A nanobody against a Pezizales DUF985 domain-containing protein

The starting design is a nanobody that sits across a helix and neighbouring strands of its target, a DUF985 domain-containing protein from Pezizales. The structures and binding effects described here, however plausible, are computed rather than measured.

Target sequence: MSPPPPAPSPAPADPHGVSSLIASLSLAPHPEGGYFRRLHQHASLKLPSIPSPSASSPPTNVPASSSIHYLLTPSSPIGHFHSNQHLTYHFLHRGGGRYVLIHPDTGKVETFLVGHGEGRRLMWVVEGGVWKASCLEGEELLLISEVVVPSWTPEQHRFLDEEGLRGIVKDKVVRESLQGYLKKE

Starting binder: QVQLVESGGGLVQAGDSLRLSCAASGLTFRAFSMGWFRQAPGREREFVASIFWSILTFYGTDSVKGRFAISRDNAKNTMYLQMNSLKPEDTAVYYCAAVVQGPDGLLGSYWGQGTQVTVSS

A model of the two together, with the target as the first chain:
Amino acid sequence: MSPPPPAPSPAPADPHGVSSLIASLSLAPHPEGGYFRRLHQHASLKLPSIPSPSASSPPTNVPASSSIHYLLTPSSPIGHFHSNQHLTYHFLHRGGGRYVLIHPDTGKVETFLVGHGEGRRLMWVVEGGVWKASCLEGEELLLISEVVVPSWTPEQHRFLDEEGLRGIVKDKVVRESLQGYLKKE
Amino acid sequence: QVQLVESGGGLVQAGDSLRLSCAASGLTFRAFSMGWFRQAPGREREFVASIFWSILTFYGTDSVKGRFAISRDNAKNTMYLQMNSLKPEDTAVYYCAAVVQGPDGLLGSYWGQGTQVTVSS
Repeated sequence: MSPPPPAPSPAPADPHGVSSLIASLSLAPHPEGGYFRRLHQHASLKLPSIPSPSASSPPTNVPASSSIHYLLTPSSPIGHFHSNQHLTYHFLHRGGGRYVLIHPDTGKVETFLVGHGEGRRLMWVVEGGVWKASCLEGEELLLISEVVVPSWTPEQHRFLDEEGLRGIVKDKVVRESLQGYLKKE
Repeated sequence: QVQLVESGGGLVQAGDSLRLSCAASGLTFRAFSMGWFRQAPGREREFVASIFWSILTFYGTDSVKGRFAISRDNAKNTMYLQMNSLKPEDTAVYYCAAVVQGPDGLLGSYWGQGTQVTVSS
């Protein structure tokens, strides 16, 4: 004699169609924050990957590019600091937000708005090795596509931790303002 | 050119509340974030809380989280720190700070002069 199944939960509030968008695009939670789905990989053309700094072996060949959709939502509004060794193109589809870049070679911190409207970018590029974070700002979602050239691989991706942030960004006020963008544990 | 002026400090007893204010002037560009730091005697300045133009908030320690609440009024360029259930260990000079994007897109910082908060047992 089992208890009856629980009643279905009421649909969550969705003032901007976020739940419908996640479902229609088949998005899943991303370890960086937000949601994503792998779209395409240009596997008929191969390029050499950027080698690991600690490796002496030749570069491996990987597909020429790969692409995803990426979405920030009110319940997951932050794409946490990470870097890829491969270059990433970003293309806006809906909404808006803010990107924050840390340039490890200079310690400089750059920020810009993305979205529609004056002073905002519709397309932006992040070079390999640059630390990148993003967040919602002034909008209820941020939907983009990313293209990584050469193709993304797990070995090319890493998260910024607190020690790394402290070692790169010397201005204490700027550094502390970025703590919330770090992926925690 | 950028000026940050703190107010609302003072002497209170443990368990009391205080509300700090930070009025910002001379901002040519929108502040990326504003925040509070504090410095107790003989200690290094520590991060307390920050708030972004987007109203996202961050807190430095779990002991501050839940007792302190940061907010901002963007129309007045004023930031607030509501401090509840104050403890003697909250005794410090509280500094307002702002992170501002320059015309080159790069972030820089500004400090206020501080306001004393003293919590007696």

Numbering runs sequentially along each chain, not by an antibody scheme. The binder's CDR3 loop pairs backbone to backbone with the target strand carrying Val109 and Thr111. Its framework residues Phe37, Phe47 and Trp111 cover the target helix around Val173 and Glu176, while CDR1 and CDR2 reach further along that helix and toward target Arg98 and Glu137. Each mutant is built on the baseline, the best design so far, and compared with it.

Incorporating F52I, G105V and L106Q is predicted to reduce affinity sharply. In CDR2, Ile52 keeps target Tyr181 but loses Ser177. In CDR3, Val105 gives up glycine's backbone hydrogen bond to target Thr111, and Gln106 keeps target Lys108 but loses Glu110. A branched valine may resist the backbone shape that glycine allows, though any of the three mutations could be responsible.

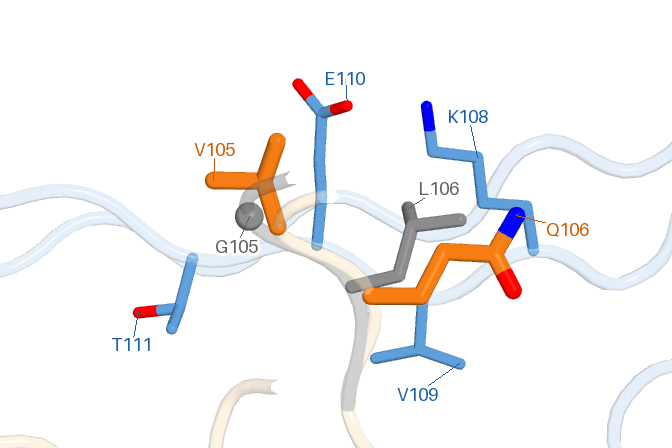
L106Q and G105V beside target Lys108, Val109, Glu110 and Thr111, with old side chains gray, new ones orange and target residues blue. Only one of the repeated predictions is pictured each time, with dashes for its possible hydrogen bonds; the description keeps to bonds found in a majority of the models.

The bottom line on F32M, L107D and S109N is much poorer predicted binding. The mutant has no reliable pose, so only the old contacts can guide us. CDR1's Phe32 packs against target Arg98, Val100 and Leu178. In CDR3, Leu107 lies on target Val109, Thr111 and Val174, and Ser109 hydrogen-bonds to target Asp171. Putting a charged aspartate on Leu107's largely nonpolar patch is plausibly costly.

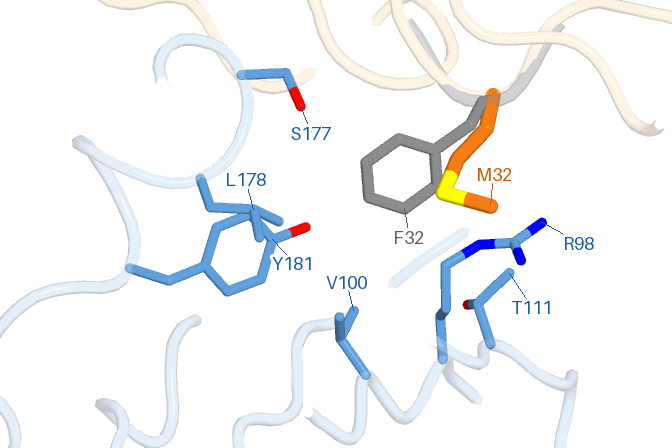
F32M, laid onto the baseline pose, near target Arg98, Val100 and Leu178.

The thing to know about F32S, S33K and S109Y is that they greatly weaken the modelled interaction. Again no convincing pose emerges. In CDR1, serine removes the Phe32 ring, and a long, charged lysine replaces Ser33, which only grazes target Ser177. Tyrosine brings bulk to the binder's contact with Asp171. Lost packing and crowding may both contribute.

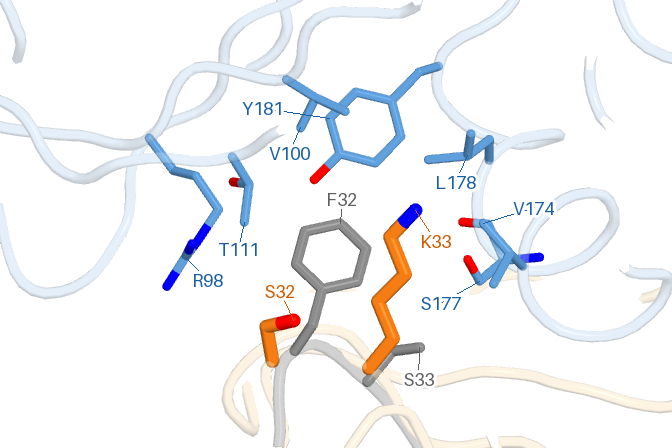
F32S and S33K, laid onto the baseline pose, near target Arg98, Val100 and Ser177.

With F58L, L106Y and L107F, the binder is expected to bind about as before. CDR2's Leu58 keeps target Gly180 and adds Gln179. Tyr106 retains the leucine's contacts, while Phe107 keeps its packing and its backbone bond to target Val109, and adds Glu110. Target Tyr181 trades binder Phe52 for Phe32, and binder Gly105 loses its backbone bond. This stretch of CDR3 seems to have room for rings, but the baseline stays.

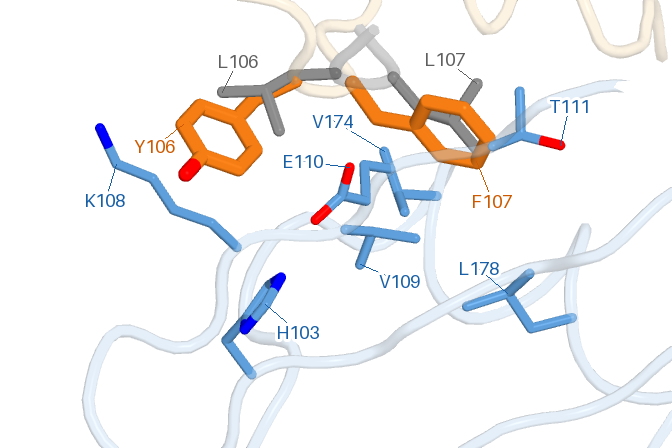
L107F and L106Y along target Lys108, Val109, Glu110, Thr111 and Val174.

S33V, W53R and V99A together appear beneficial to predicted binding. Val33 now packs on target Ser177, as does binder Ser50. In CDR3, Ala99 mostly withdraws from target Val173 and Val174, and Gln101 gains a hydrogen bond to target Arg98. CDR2's Arg53 gives up tryptophan's packing on target Glu137 and sits near the like-charged Arg98, hardly an obvious advantage. Enlarging one side chain and trimming another may seat the helix better. All three are carried forward.

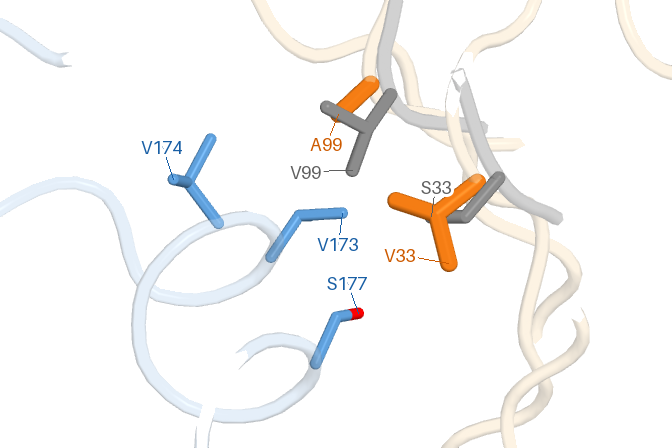
V99A and S33V against target Val173, Val174 and Ser177.

Incorporating R53Y is predicted to leave affinity about the same. Tyrosine removes the positive charge near target Arg98 and restores aromatic packing on Glu137. Both changes sound helpful, yet they bring no clear gain, which suggests that this position tolerates quite different side chains. Arg53 stays.

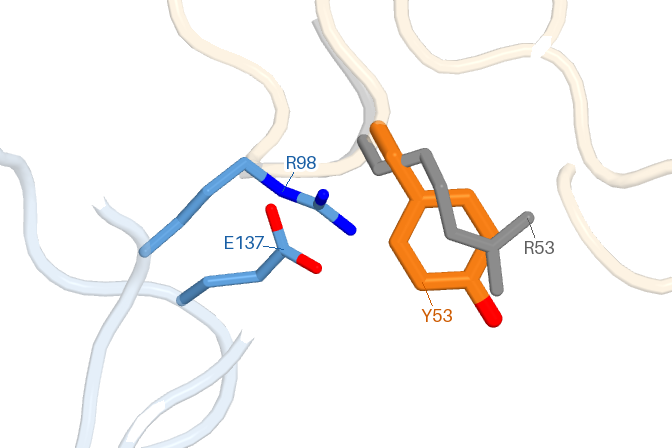
R53Y near target Arg98 and Glu137.

The bottom line on S54L is improved predicted binding. In CDR2, Ser54 touches target Glu137, whereas the leucine makes no lasting contact. Nearby, binder Phe52 gains target Ile78 and Gly180, while binder Ser50 loses Ser177 and Leu56 largely leaves Ile78. The benefit is probably indirect, through a resettling of the loop. This mutant becomes the baseline.

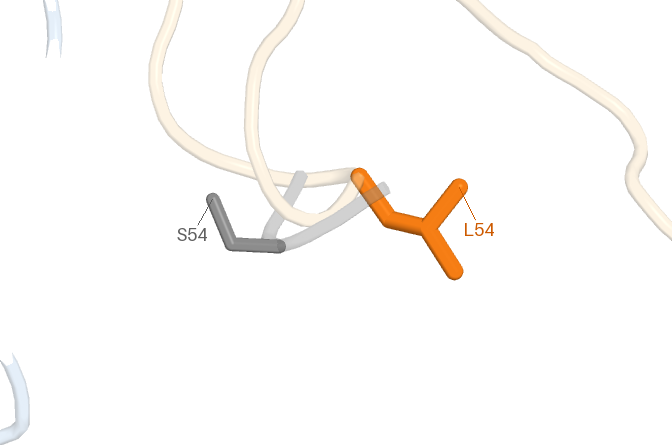
S54L, with the old binder laid onto the new pose and no target residue close enough to draw.

The thing to know about F32R, F58I and L107P is that they severely weaken the predicted interaction. No dependable pose is found. In the baseline, Phe32 touches target Arg98, Val100, Ser177, Leu178 and Tyr181, so arginine would bring positive charge beside Arg98. Proline lacks the backbone NH used in strand pairing, which may disrupt binder position 107's bond to target Val109. The effect of replacing Phe58, which rests on target Gln179 and Gly180, is unclear.

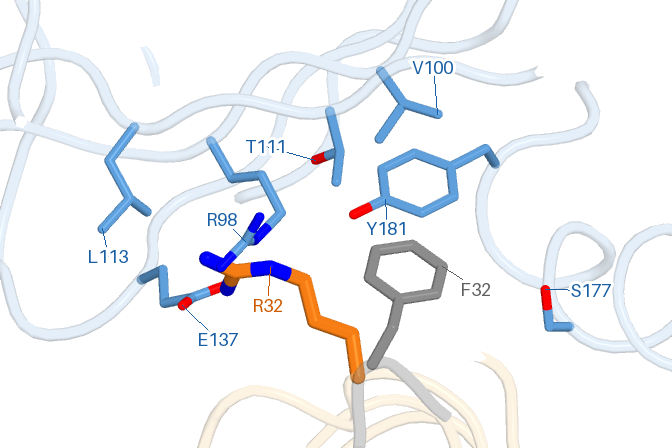
F32R, laid onto the baseline pose, near target Arg98, Val100 and Tyr181.

Carrying F32Y, R53N and L107I, the binder is expected to bind far less readily. The pose shifts, Tyr32 loses steady contact, and Ile107 only brushes target Asp171 and Val174, its backbone bond to target Val109 passing to binder Leu106. Arg53, which in this baseline touches target Pro77 and Cys135 and hydrogen-bonds to the Leu136 backbone, gives way to an asparagine bonded to Glu137. That new bond apparently cannot make up for so much lost packing.

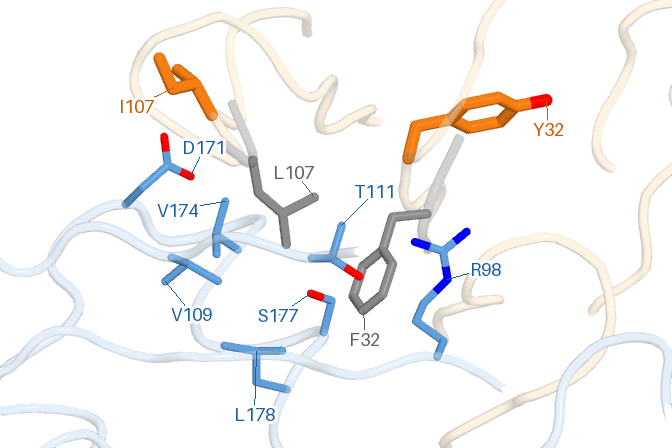
L107I and F32Y near target Arg98, Val109, Asp171 and Val174.

R53K, F58L and Q101L appear detrimental to predicted binding. Lys53 forms a salt bridge with target Glu137 and keeps Cys135, but loses Pro77 and Leu136 and lies near the positive Arg98. Leu58 holds target Gln179 but not Gly180. Leu101 still packs on target Thr111 but lacks glutamine's hydrogen bonds to its backbone and to Arg98. A new salt bridge does not guarantee a better design.

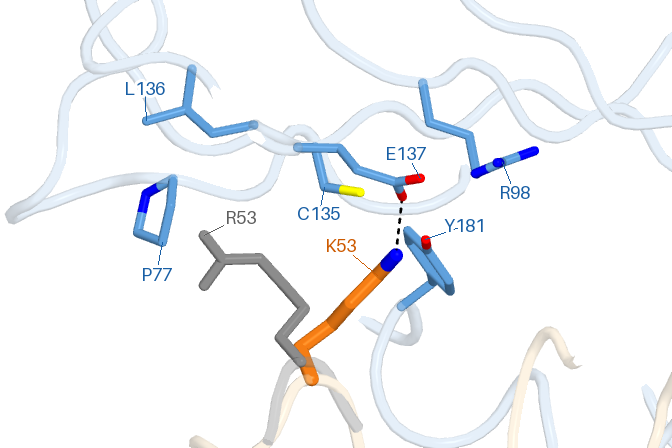
R53K among target Pro77, Arg98, Cys135, Leu136 and Glu137.

Incorporating F52M, A97E and S109L is predicted to cut affinity steeply. Met52 keeps only target Tyr181. At the base of CDR3, Glu97 still packs on target Val173 but brings negative charge near Asp171, to which Leu109 cannot offer serine's hydrogen bond. The pose moves, and binder Phe37 leaves the helix. Repulsion and the lost bond could both be unseating the framework.

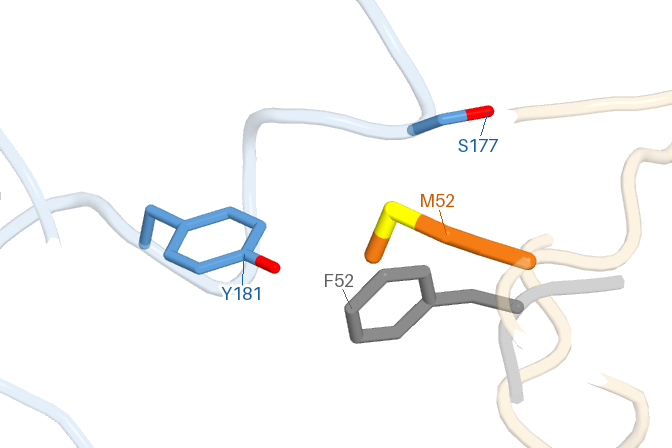
F52M near target Ser177 and Tyr181, with the old binder laid onto the new pose.

The bottom line on F32W, F52Y and L56M is poorer predicted binding. Trp32 holds none of phenylalanine's contacts steadily, perhaps because it is too large for the site. Tyr52 packs on and hydrogen-bonds to target Tyr181 but loses Ile78 and Gly180. CDR2's Met56 makes firmer contact with Ile78, apparently too little to compensate.

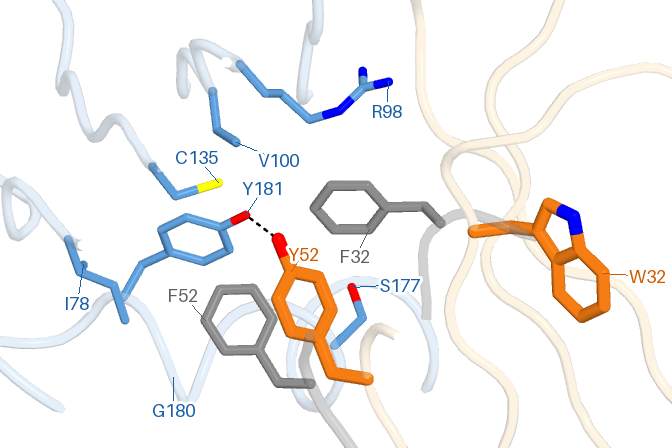
F32W and F52Y near target Ile78, Arg98, Val100, Gly180 and Tyr181.

The thing to know about F32Y, L106E and L107I is that they greatly weaken the computed interaction. Here Ile107 keeps all the leucine's contacts. Tyr32 touches target Arg98 and hydrogen-bonds to Tyr181 but loses Val100, Ser177 and Leu178. Glu106 keeps target Lys108 and loses the like-charged Glu110. The contacts point toward binder positions 32 and 106 without separating them.

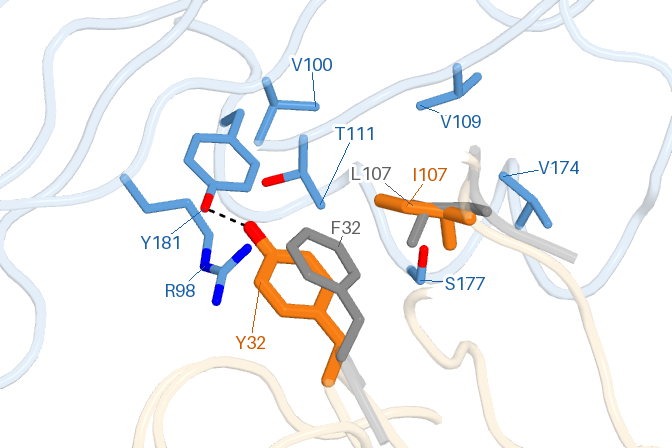
L107I and F32Y near target Arg98, Val100, Val109, Val174 and Tyr181.

With V33I, F52Y and S109A, the binder is expected to bind much less readily. Ile33 packs on target Ser177 as valine does. Tyr52 trades its packing for a hydrogen bond to target Tyr181, and binder Phe58 loses Gln179. Ala109 still touches target Val173 but has no hydroxyl for Asp171, so either the lost packing or that lost bond may matter.

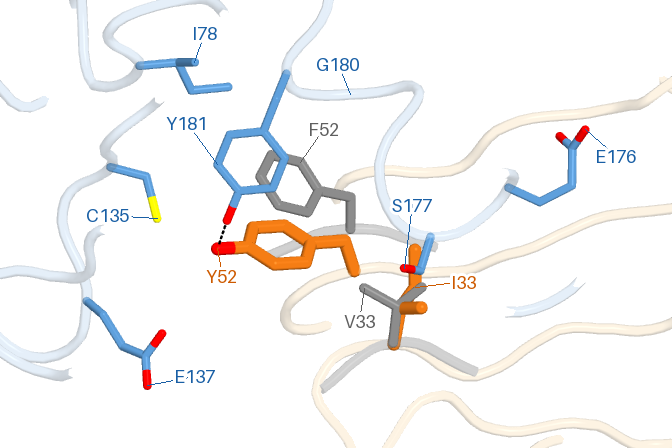
F52Y and V33I near target Ile78, Ser177, Gly180 and Tyr181.

S109V appears highly detrimental to predicted binding. This one mutation leaves no reliable pose. Valine cannot hydrogen-bond to target Asp171 and adds a branch beside Val173. Since the asparagine, tyrosine, leucine and alanine mutants also fare badly, albeit with other mutations present, the site probably needs both serine's small size and its hydroxyl.

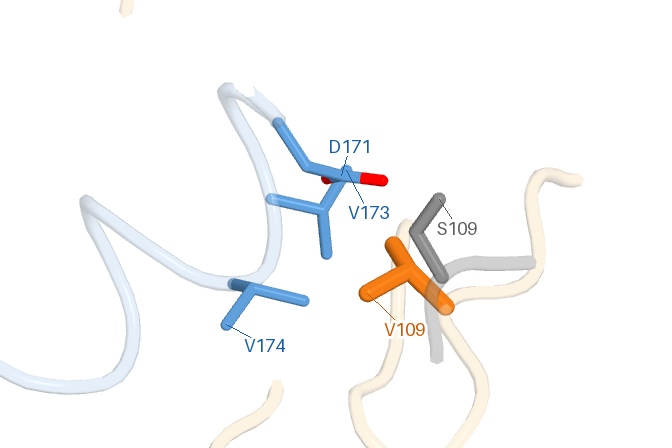
S109V, laid onto the baseline pose, near target Asp171, Val173 and Val174.

Incorporating A31I, Q101I and G108S is predicted to boost affinity. CDR1's position 31 has no steady target contact before or after, and CDR3's position 108 only skims target Val174. Ile101 keeps packing on target Thr111 while dropping glutamine's hydrogen bonds, and binder Arg53 gains target Ile78. These contacts do not explain the gain well, though the loops may be better shaped. All three mutations are kept.

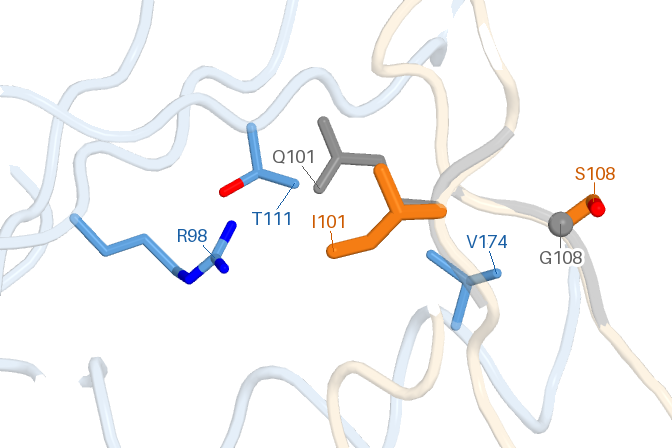
Q101I and G108S near target Arg98, Thr111 and Val174.

That mutant is the best overall. It carries A31I, S33V, W53R, S54L, V99A, Q101I and G108S, has a confidently modelled interface, and is predicted to bind far better than the start.

Final binder: QVQLVESGGGLVQAGDSLRLSCAASGLTFRIFVMGWFRQAPGREREFVASIFRLILTFYGTDSVKGRFAISRDNAKNTMYLQMNSLKPEDTAVYYCAAAVIGPDGLLSSYWGQGTQVTVSS

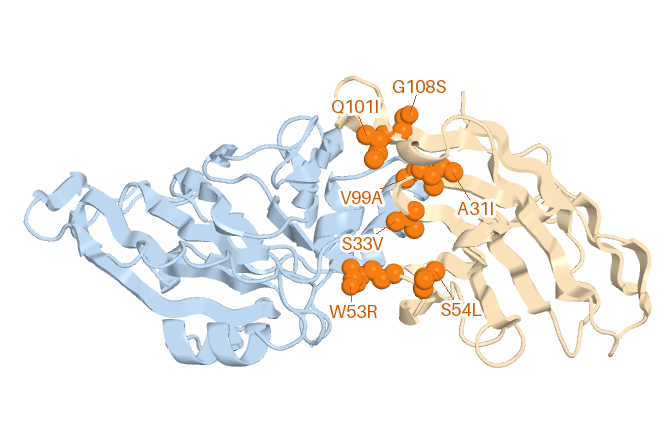
The final complex, with the target pale blue, the binder pale orange and side chains that differ from the start as orange spheres.

The predictions favor a binder that covers the target helix with nonpolar side chains and pairs with the adjacent strand. The clearest requirement is binder Ser109, small and hydrogen-bonded to target Asp171. Phenylalanine is favored at binder position 32, between target Arg98, Val100 and Leu178, and at 52, against Ile78, Gly180 and Tyr181. Every replacement of either comes in a poorer mutant, though always alongside other mutations. Binder Gly105 and Leu107 supply the strand pairing, with leucine or an aromatic ring acceptable at 106 and 107, while framework Phe37, Phe47 and Trp111 cover the start of the helix.

The predictions also favor leucine at binder position 54 and, as a pair never tested alone, valine at 33 with alanine at 99. They argue against nonpolar side chains facing target Asp171 from position 109 and, less firmly, against acidic residues at binder positions 97, 106 and 107, proline in the paired strand, and giving up broad aromatic packing for a hydrogen bond.